Biochemist: The target is a PF10052 family protein from Bacteriovoracales, possibly a single domain of it: MSEELSLPEQLKSQIDRAHWKLLEDHHKRGALLLVSLTEDLVDVGVAIAQDNVQKIKELLDNGHLIRTTEELVAGFDKEENLEFNFIIIQPYVLIQNVKESEDMQ

The starting design is a 72-residue minibinder: QNEEERRRRMRIIFIAFLMEFVAIRQKRKKNGKEEESDEEFFKEAVEMYKEKKNPEELKEFFKEMLEKLENQ

A model of the two together, with the target as the first chain:
Amino acid sequence: MSEELSLPEQLKSQIDRAHWKLLEDHHKRGALLLVSLTEDLVDVGVAIAQDNVQKIKELLDNGHLIRTTEELVAGFDKEENLEFNFIIIQPYVLIQNVKESEDMQ
Amino acid sequence: QNEEERRRRMRIIFIAFLMEFVAIRQKRKKNGKEEESDEEFFKEAVEMYKEKKNPEELKEFFKEMLEKLENQ
Repeated sequence: MSEELSLPEQLKSQIDRAHWKLLEDHHKRGALLLVSLTEDLVDVGVAIAQDNVQKIKELLDNGHLIRTTEELVAGFDKEENLEFNFIIIQPYVLIQNVKESEDMQ
Repeated sequence: QNEEERRRRMRIIFIAFLMEFVAIRQKRKKNGKEEESDEEFFKEAVEMYKEKKNPEELKEFFKEMLEKLENQ
């Protein structure tokens, strides 16, 4: 039997990629959060899942975690073939732009 | 009572508060109104989040806190 995965390992295995059009409804319901490329998407998900209040506040304060706005989404709608990496921490969907190194692969 | 559902609802309420708190404080900073005392709202909110067991009471408390912060 394998050991249970840690929360970070569980979230890492759940990372998926989606075209913006598949994600836009989450913005409409107010549940879409954008994570800066400077952050590890899994680390942010762990912070939210474990109620790490101080980390969440830091991420919000420095702009590394934001709720999507109509202005931001309008920009996404203009980009052809825009994709994001995402994870779900109910009720939120955390998205992050695909990193430059991922695109080169 | 479903304790897991209560905890989830409390989390939703608190994260919504944090997002609004930060947005208001950033707006206050842009308008030159930011004060060091703004951080006391956050500390109080954290204490309330740890102590409250009723999501509706927490939500009302946070609504009042955010109104005070925004109207300063």

How does it sit?

Structural biologist: Every structure and outcome here is computed, not measured. The binder's first helix lays I12, F14, I15, L18, M19 and V22 across a largely nonpolar target surface that includes V53, I56, L60, P91 and Y92. Its R11, E20 and R25 form salt bridges with target D51, R67 and D61, respectively. From the second helix, F42 covers target V53, Q54 and K57, E39 pairs with K57, and Y49 hydrogen-bonds to D51. This is our first template, the design that mutations are made on and compared with.

Biochemist: What does L18V do?

Structural biologist: It ranks lower, so the template stays. Leucine rests against target I56, whereas the shorter valine meets K57 and L60, and binder R25 loses its salt bridge to D61. Leucine's reach probably matters, and valine is also less comfortable in a helix.

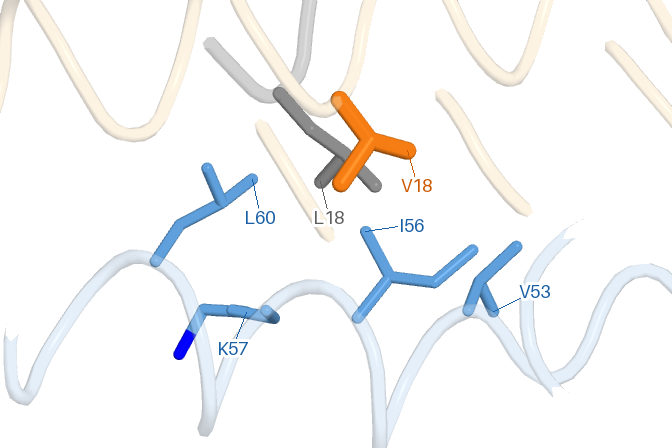
L18V near target V53, I56, K57 and L60, with the old side chain gray, the new one orange and target residues blue. The close-ups each come from a single predicted structure, whose polar contacts are dashed; a bond that most other predictions lack is treated as absent in the text.

Biochemist: And A16E, also in the first helix?

Structural biologist: A large predicted gain, and it becomes the template. Alanine only grazes target Y92. Glutamate hydrogen-bonds to that tyrosine and forms a salt bridge with target R67, while binder M19 picks up target L33. The carboxylate seems to satisfy polar groups that a methyl cannot.

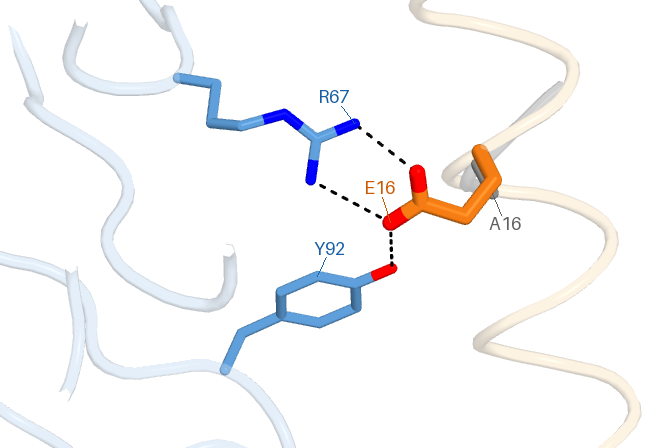
A16E with target R67 and Y92.

Biochemist: What about V22I/R25E/N31K?

Structural biologist: It ranks about level, and is not kept. Isoleucine touches target L60 and D61, as valine does. R25 is attracted to target D61 but sits near the like-charged K57; glutamate reverses both relationships, and binder E39 loses its own bridge to K57. That looks like an even trade. Position 31 has no lasting target contact either way.

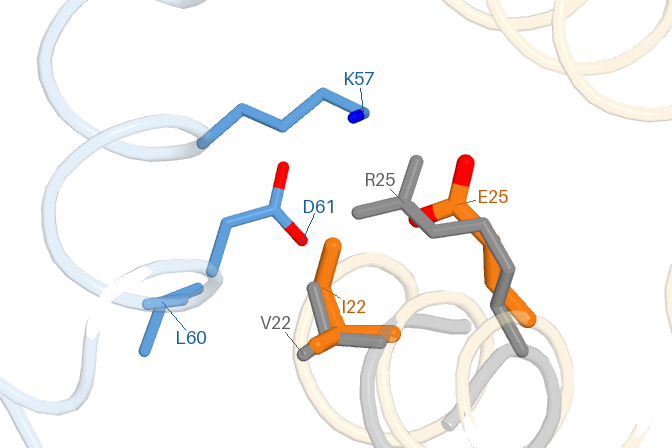
V22I and R25E with target K57, L60 and D61.

Biochemist: How does R8Y/R11E/R25E/N31K fare?

Structural biologist: It ranks higher and is the new template. Y8 keeps arginine's contact with target Q90 and adds P91, a good partner for an aromatic ring. E11 looks unhelpful, giving up a hydrogen bond to the target's A49 backbone and sitting near acidic D51. E25 again pairs with target K57, which binder F21 and V22 now touch. No single mutation can take the credit.

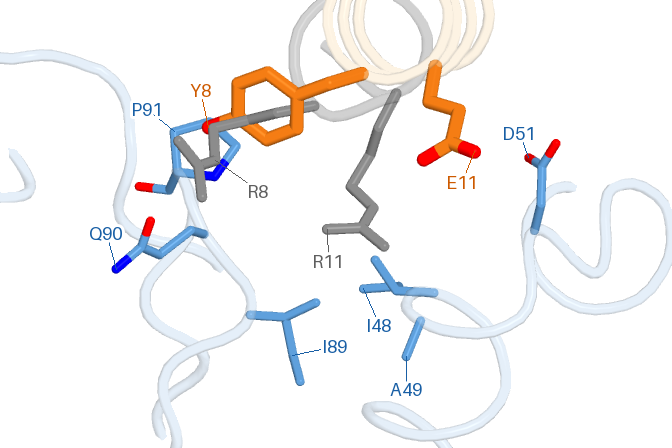
R11E and R8Y with target A49, D51, Q90 and P91.

Biochemist: What happens with E20R/Q26K/A45G?

Structural biologist: A large predicted loss, with no reliable placement on the target, so we drop it. In the template, E20 and A45 have no persistent target contact and Q26 only brushes target L60 and D61, so lost contacts don't explain it. Arginine might repel target R67, or glycine might loosen the second helix.

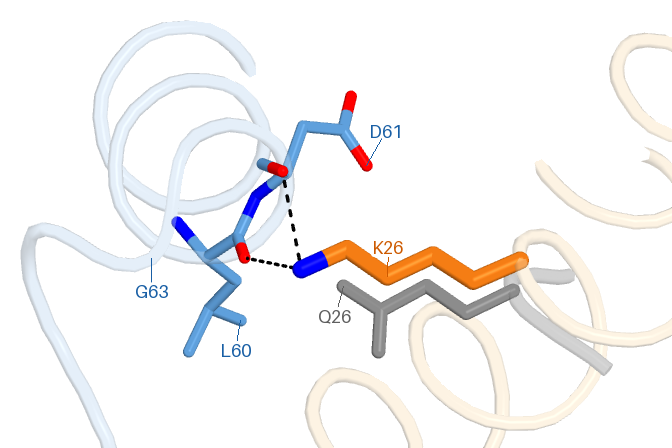
Q26K with target L60, D61 and G63.

Biochemist: And E16F/L18F/F42Y/Y49H?

Structural biologist: This ranks far lower, its position is uncertain, and the template holds. Phenylalanine cannot reproduce E16's bonds to target R67 and Y92. The other mutations alter L18 against target I56, F42 over V53 and K57, and Y49's hydrogen bond to D51. Any of them could be responsible.

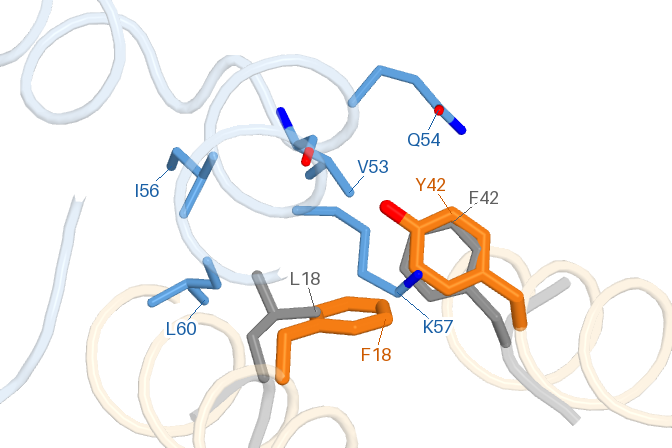
F42Y and L18F near target V53, I56 and K57, with the variant laid onto the template's pose.

Biochemist: What does E11R/V22T/F42Q give?

Structural biologist: A predicted loss, and it is set aside. R11 hydrogen-bonds to the target backbone at A49 and Q90, which looks useful. But T22 keeps only target L60, losing K57, and Q42 scarcely reaches V53 and K57, which phenylalanine covers. Making those nonpolar positions polar plausibly outweighs the new bonds.

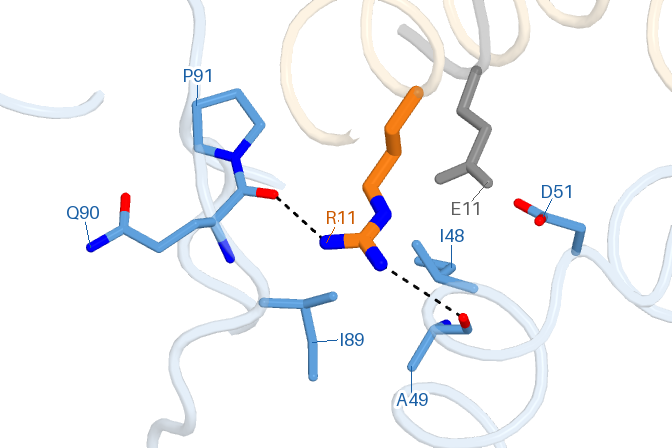
E11R with target A49, D51, I89 and Q90.

Biochemist: And Y8N/E11R/E16S/K52S?

Structural biologist: Essentially no predicted change, so the template stands. R11 makes the same backbone bonds, while N8 loses target P91. S16 hydrogen-bonds to target R67, without glutamate's charge or its link to Y92. Position 52 stays clear of the target. Gains and losses may cancel, and glutamate at 16 is evidently not indispensable in this combination.

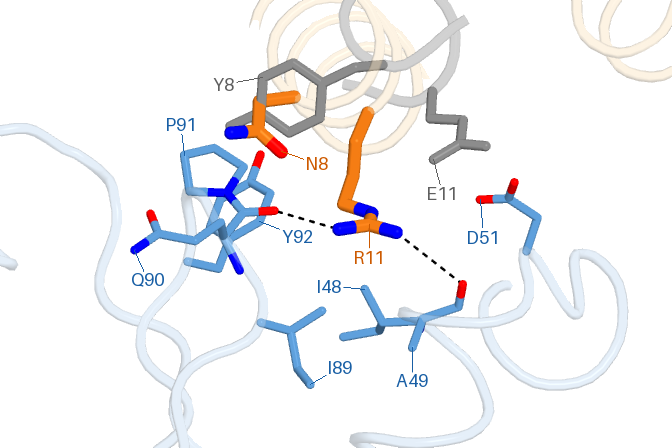
E11R and Y8N with target A49, Q90 and P91.

Biochemist: Where does E11R/I12G/V46A land?

Structural biologist: It ranks higher and takes over as template. R11 removes the acid beside target D51, lies along I48 and P91, and hydrogen-bonds to the Q90 backbone. G12 mostly gives up isoleucine's contact with P91, yet A46 meets target V53 more fully than valine does. Binder L18 also reaches target L60, and binder K52 pairs with D51. Smaller side chains may let the helices settle closer, though their effect cannot be separated from arginine's.

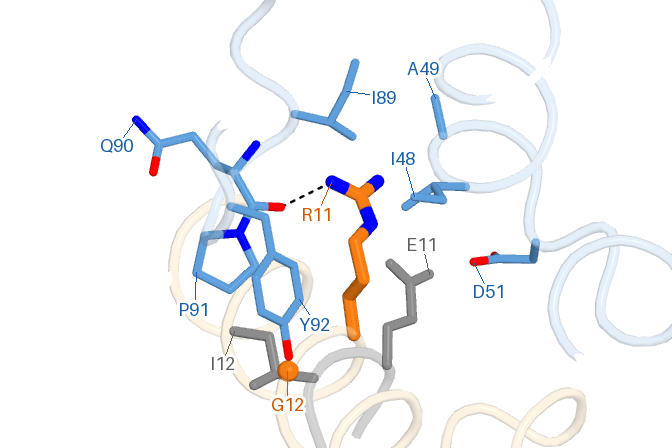
E11R and I12G with target I48, D51, Q90 and P91.

Biochemist: What about F42W alone?

Structural biologist: It ranks lower, so phenylalanine stays. Tryptophan covers the same target residues, V53, Q54 and K57, but binder Y49 comes off V53 and the bridge from binder K52 to D51 disappears. The bigger ring may nudge the second helix out of place.

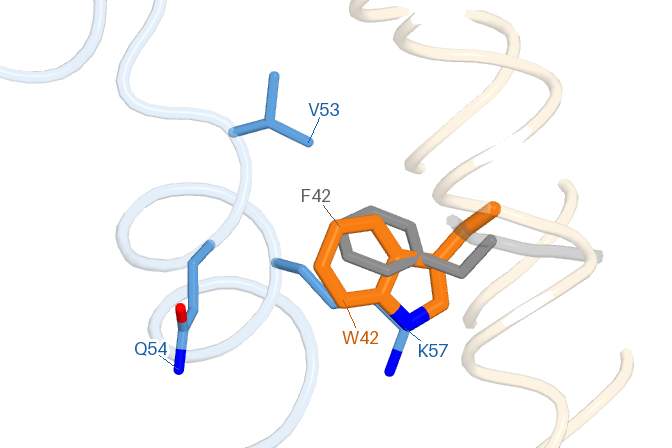
F42W with target V53, Q54 and K57.

Biochemist: And R7L?

Structural biologist: The ranking hardly moves, and we keep the template. Neither side chain holds a contact with the target, which fits the indifference to charge here.

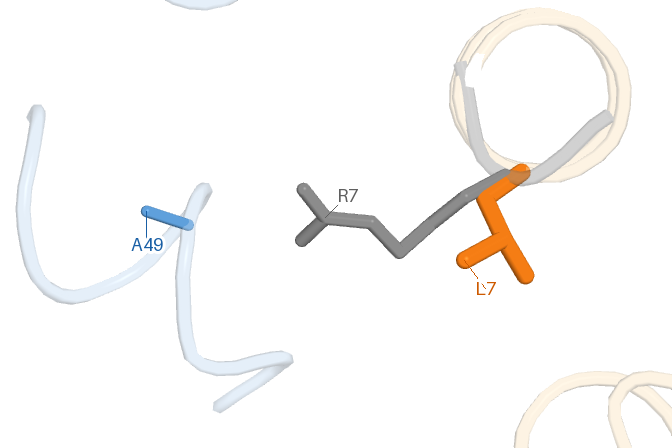
R7L with target A49.

Biochemist: How does R11E/F14V/L18F/F42H compare?

Structural biologist: It is a large predicted loss, with no dependable arrangement of the complex, and is discarded. Besides removing R11's interactions, it shrinks F14 against target V53, enlarges L18 against I56 and L60, and makes position 42 more polar. An earlier template tolerates E11, so I suspect the combined changes to the nonpolar center.

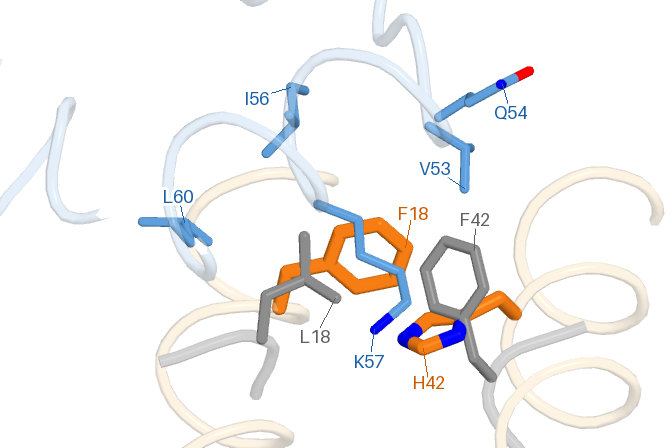
L18F and F42H with target V53, I56, K57 and L60.

Biochemist: What of R11E/E16G/M19V/K50I?

Structural biologist: It ranks far lower, with the binding position unresolved, and the template remains. R11's bond to target Q90 and E16's bonds to R67 and Y92 depend on side chains that are now gone. Valine probably cannot span target L33, L60 and R67 as methionine does, and K50's contact with V53 may change too.

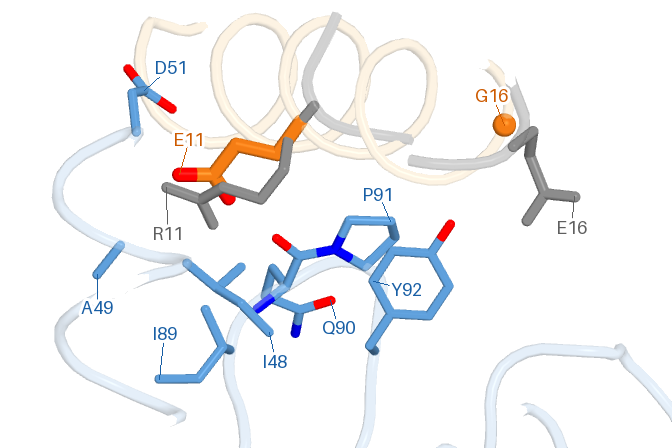
R11E and E16G near target D51, Q90 and Y92, with the variant laid onto the template's pose.

Biochemist: And L18F/M19K/V22F/E25N?

Structural biologist: Another large predicted loss without a trustworthy pose, so it goes no further. L18, M19 and V22 all surround target L60, and larger rings may crowd it. Lysine would bring positive charge near target R67, while N25 cannot form E25's salt bridge to K57. Every design containing L18F ranks far lower, but none tests it alone.

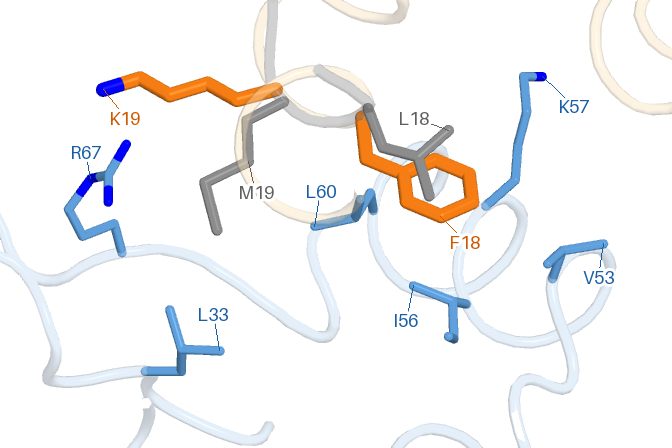
L18F and M19K near target L33, I56, L60 and R67, with the variant laid onto the template's pose.

Biochemist: What does V22I/Q26R/E35P do?

Structural biologist: It ranks far lower and is not adopted. Locally it looks attractive: I22 adds target K57, and R26 extends glutamine's backbone bond at D61 with one to L60 and a salt bridge to D61. However, binder F42 leaves V53, Q54 and K57. Position 35 doesn't engage the target, but proline there could distort the second helix, which carries F42.

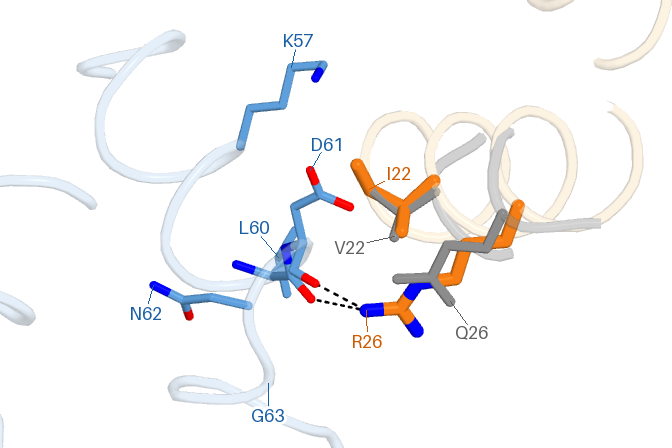
V22I and Q26R with target K57, L60 and D61.

Biochemist: And R11T/I15F/E16K?

Structural biologist: A large predicted loss, leaving the template unchanged. F15 adds target L33, I48 and I56 to isoleucine's contact with Y92. But T11 loses arginine's hold on I48, Q90 and P91, and K16 merely skims Y92, with the same charge as its former partner R67. The extra nonpolar contact apparently cannot compensate, or the ring itself fits poorly.

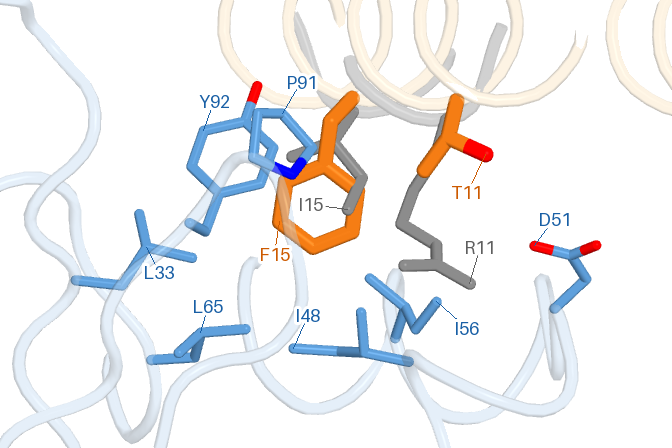
I15F and R11T with target L33, I48, I56, P91 and Y92.

Biochemist: Which design is best overall?

Structural biologist: The template from E11R/I12G/V46A, which ranks far higher than the start and has a confidently predicted interface. Its net mutations are R8Y/I12G/A16E/R25E/N31K/V46A, and its sequence is: QNEEERRYRMRGIFIEFLMEFVAIEQKRKKKGKEEESDEEFFKEAAEMYKEKKNPEELKEFFKEMLEKLENQ

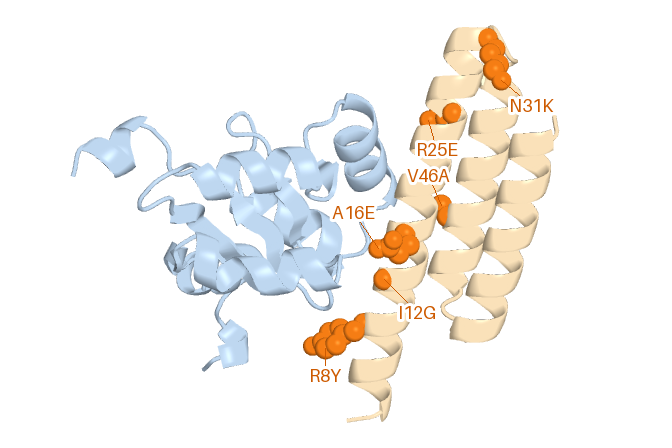
The final complex, with the target pale blue, the binder pale orange and side chains that differ from the start as orange spheres.

Biochemist: So what does this target want from a binder?

Structural biologist: The predictions favor a fitted nonpolar center with complementary polar edges. The binder's F14, I15, L18, M19 and V22 cover target V53, Y92, I56, L33 and L60, while F42 supports them from the second helix. Size matters in both directions: leucine beats valine at 18, and phenylalanine beats tryptophan at 42.

The clearest single gain is glutamate at 16, facing target R67 and Y92. The best design also has R11 reaching the target's Q90 backbone, Y49 and K52 at D51, E25 at K57, and small residues at 12 and 46, though none of these is tested alone.

With less certainty, since the mutations come in groups, the predictions argue against added positive charge near target R67, polar or bulky replacements in the center, and proline in the second helix. Extra contacts in one spot can accompany a lower rank when established ones are lost elsewhere.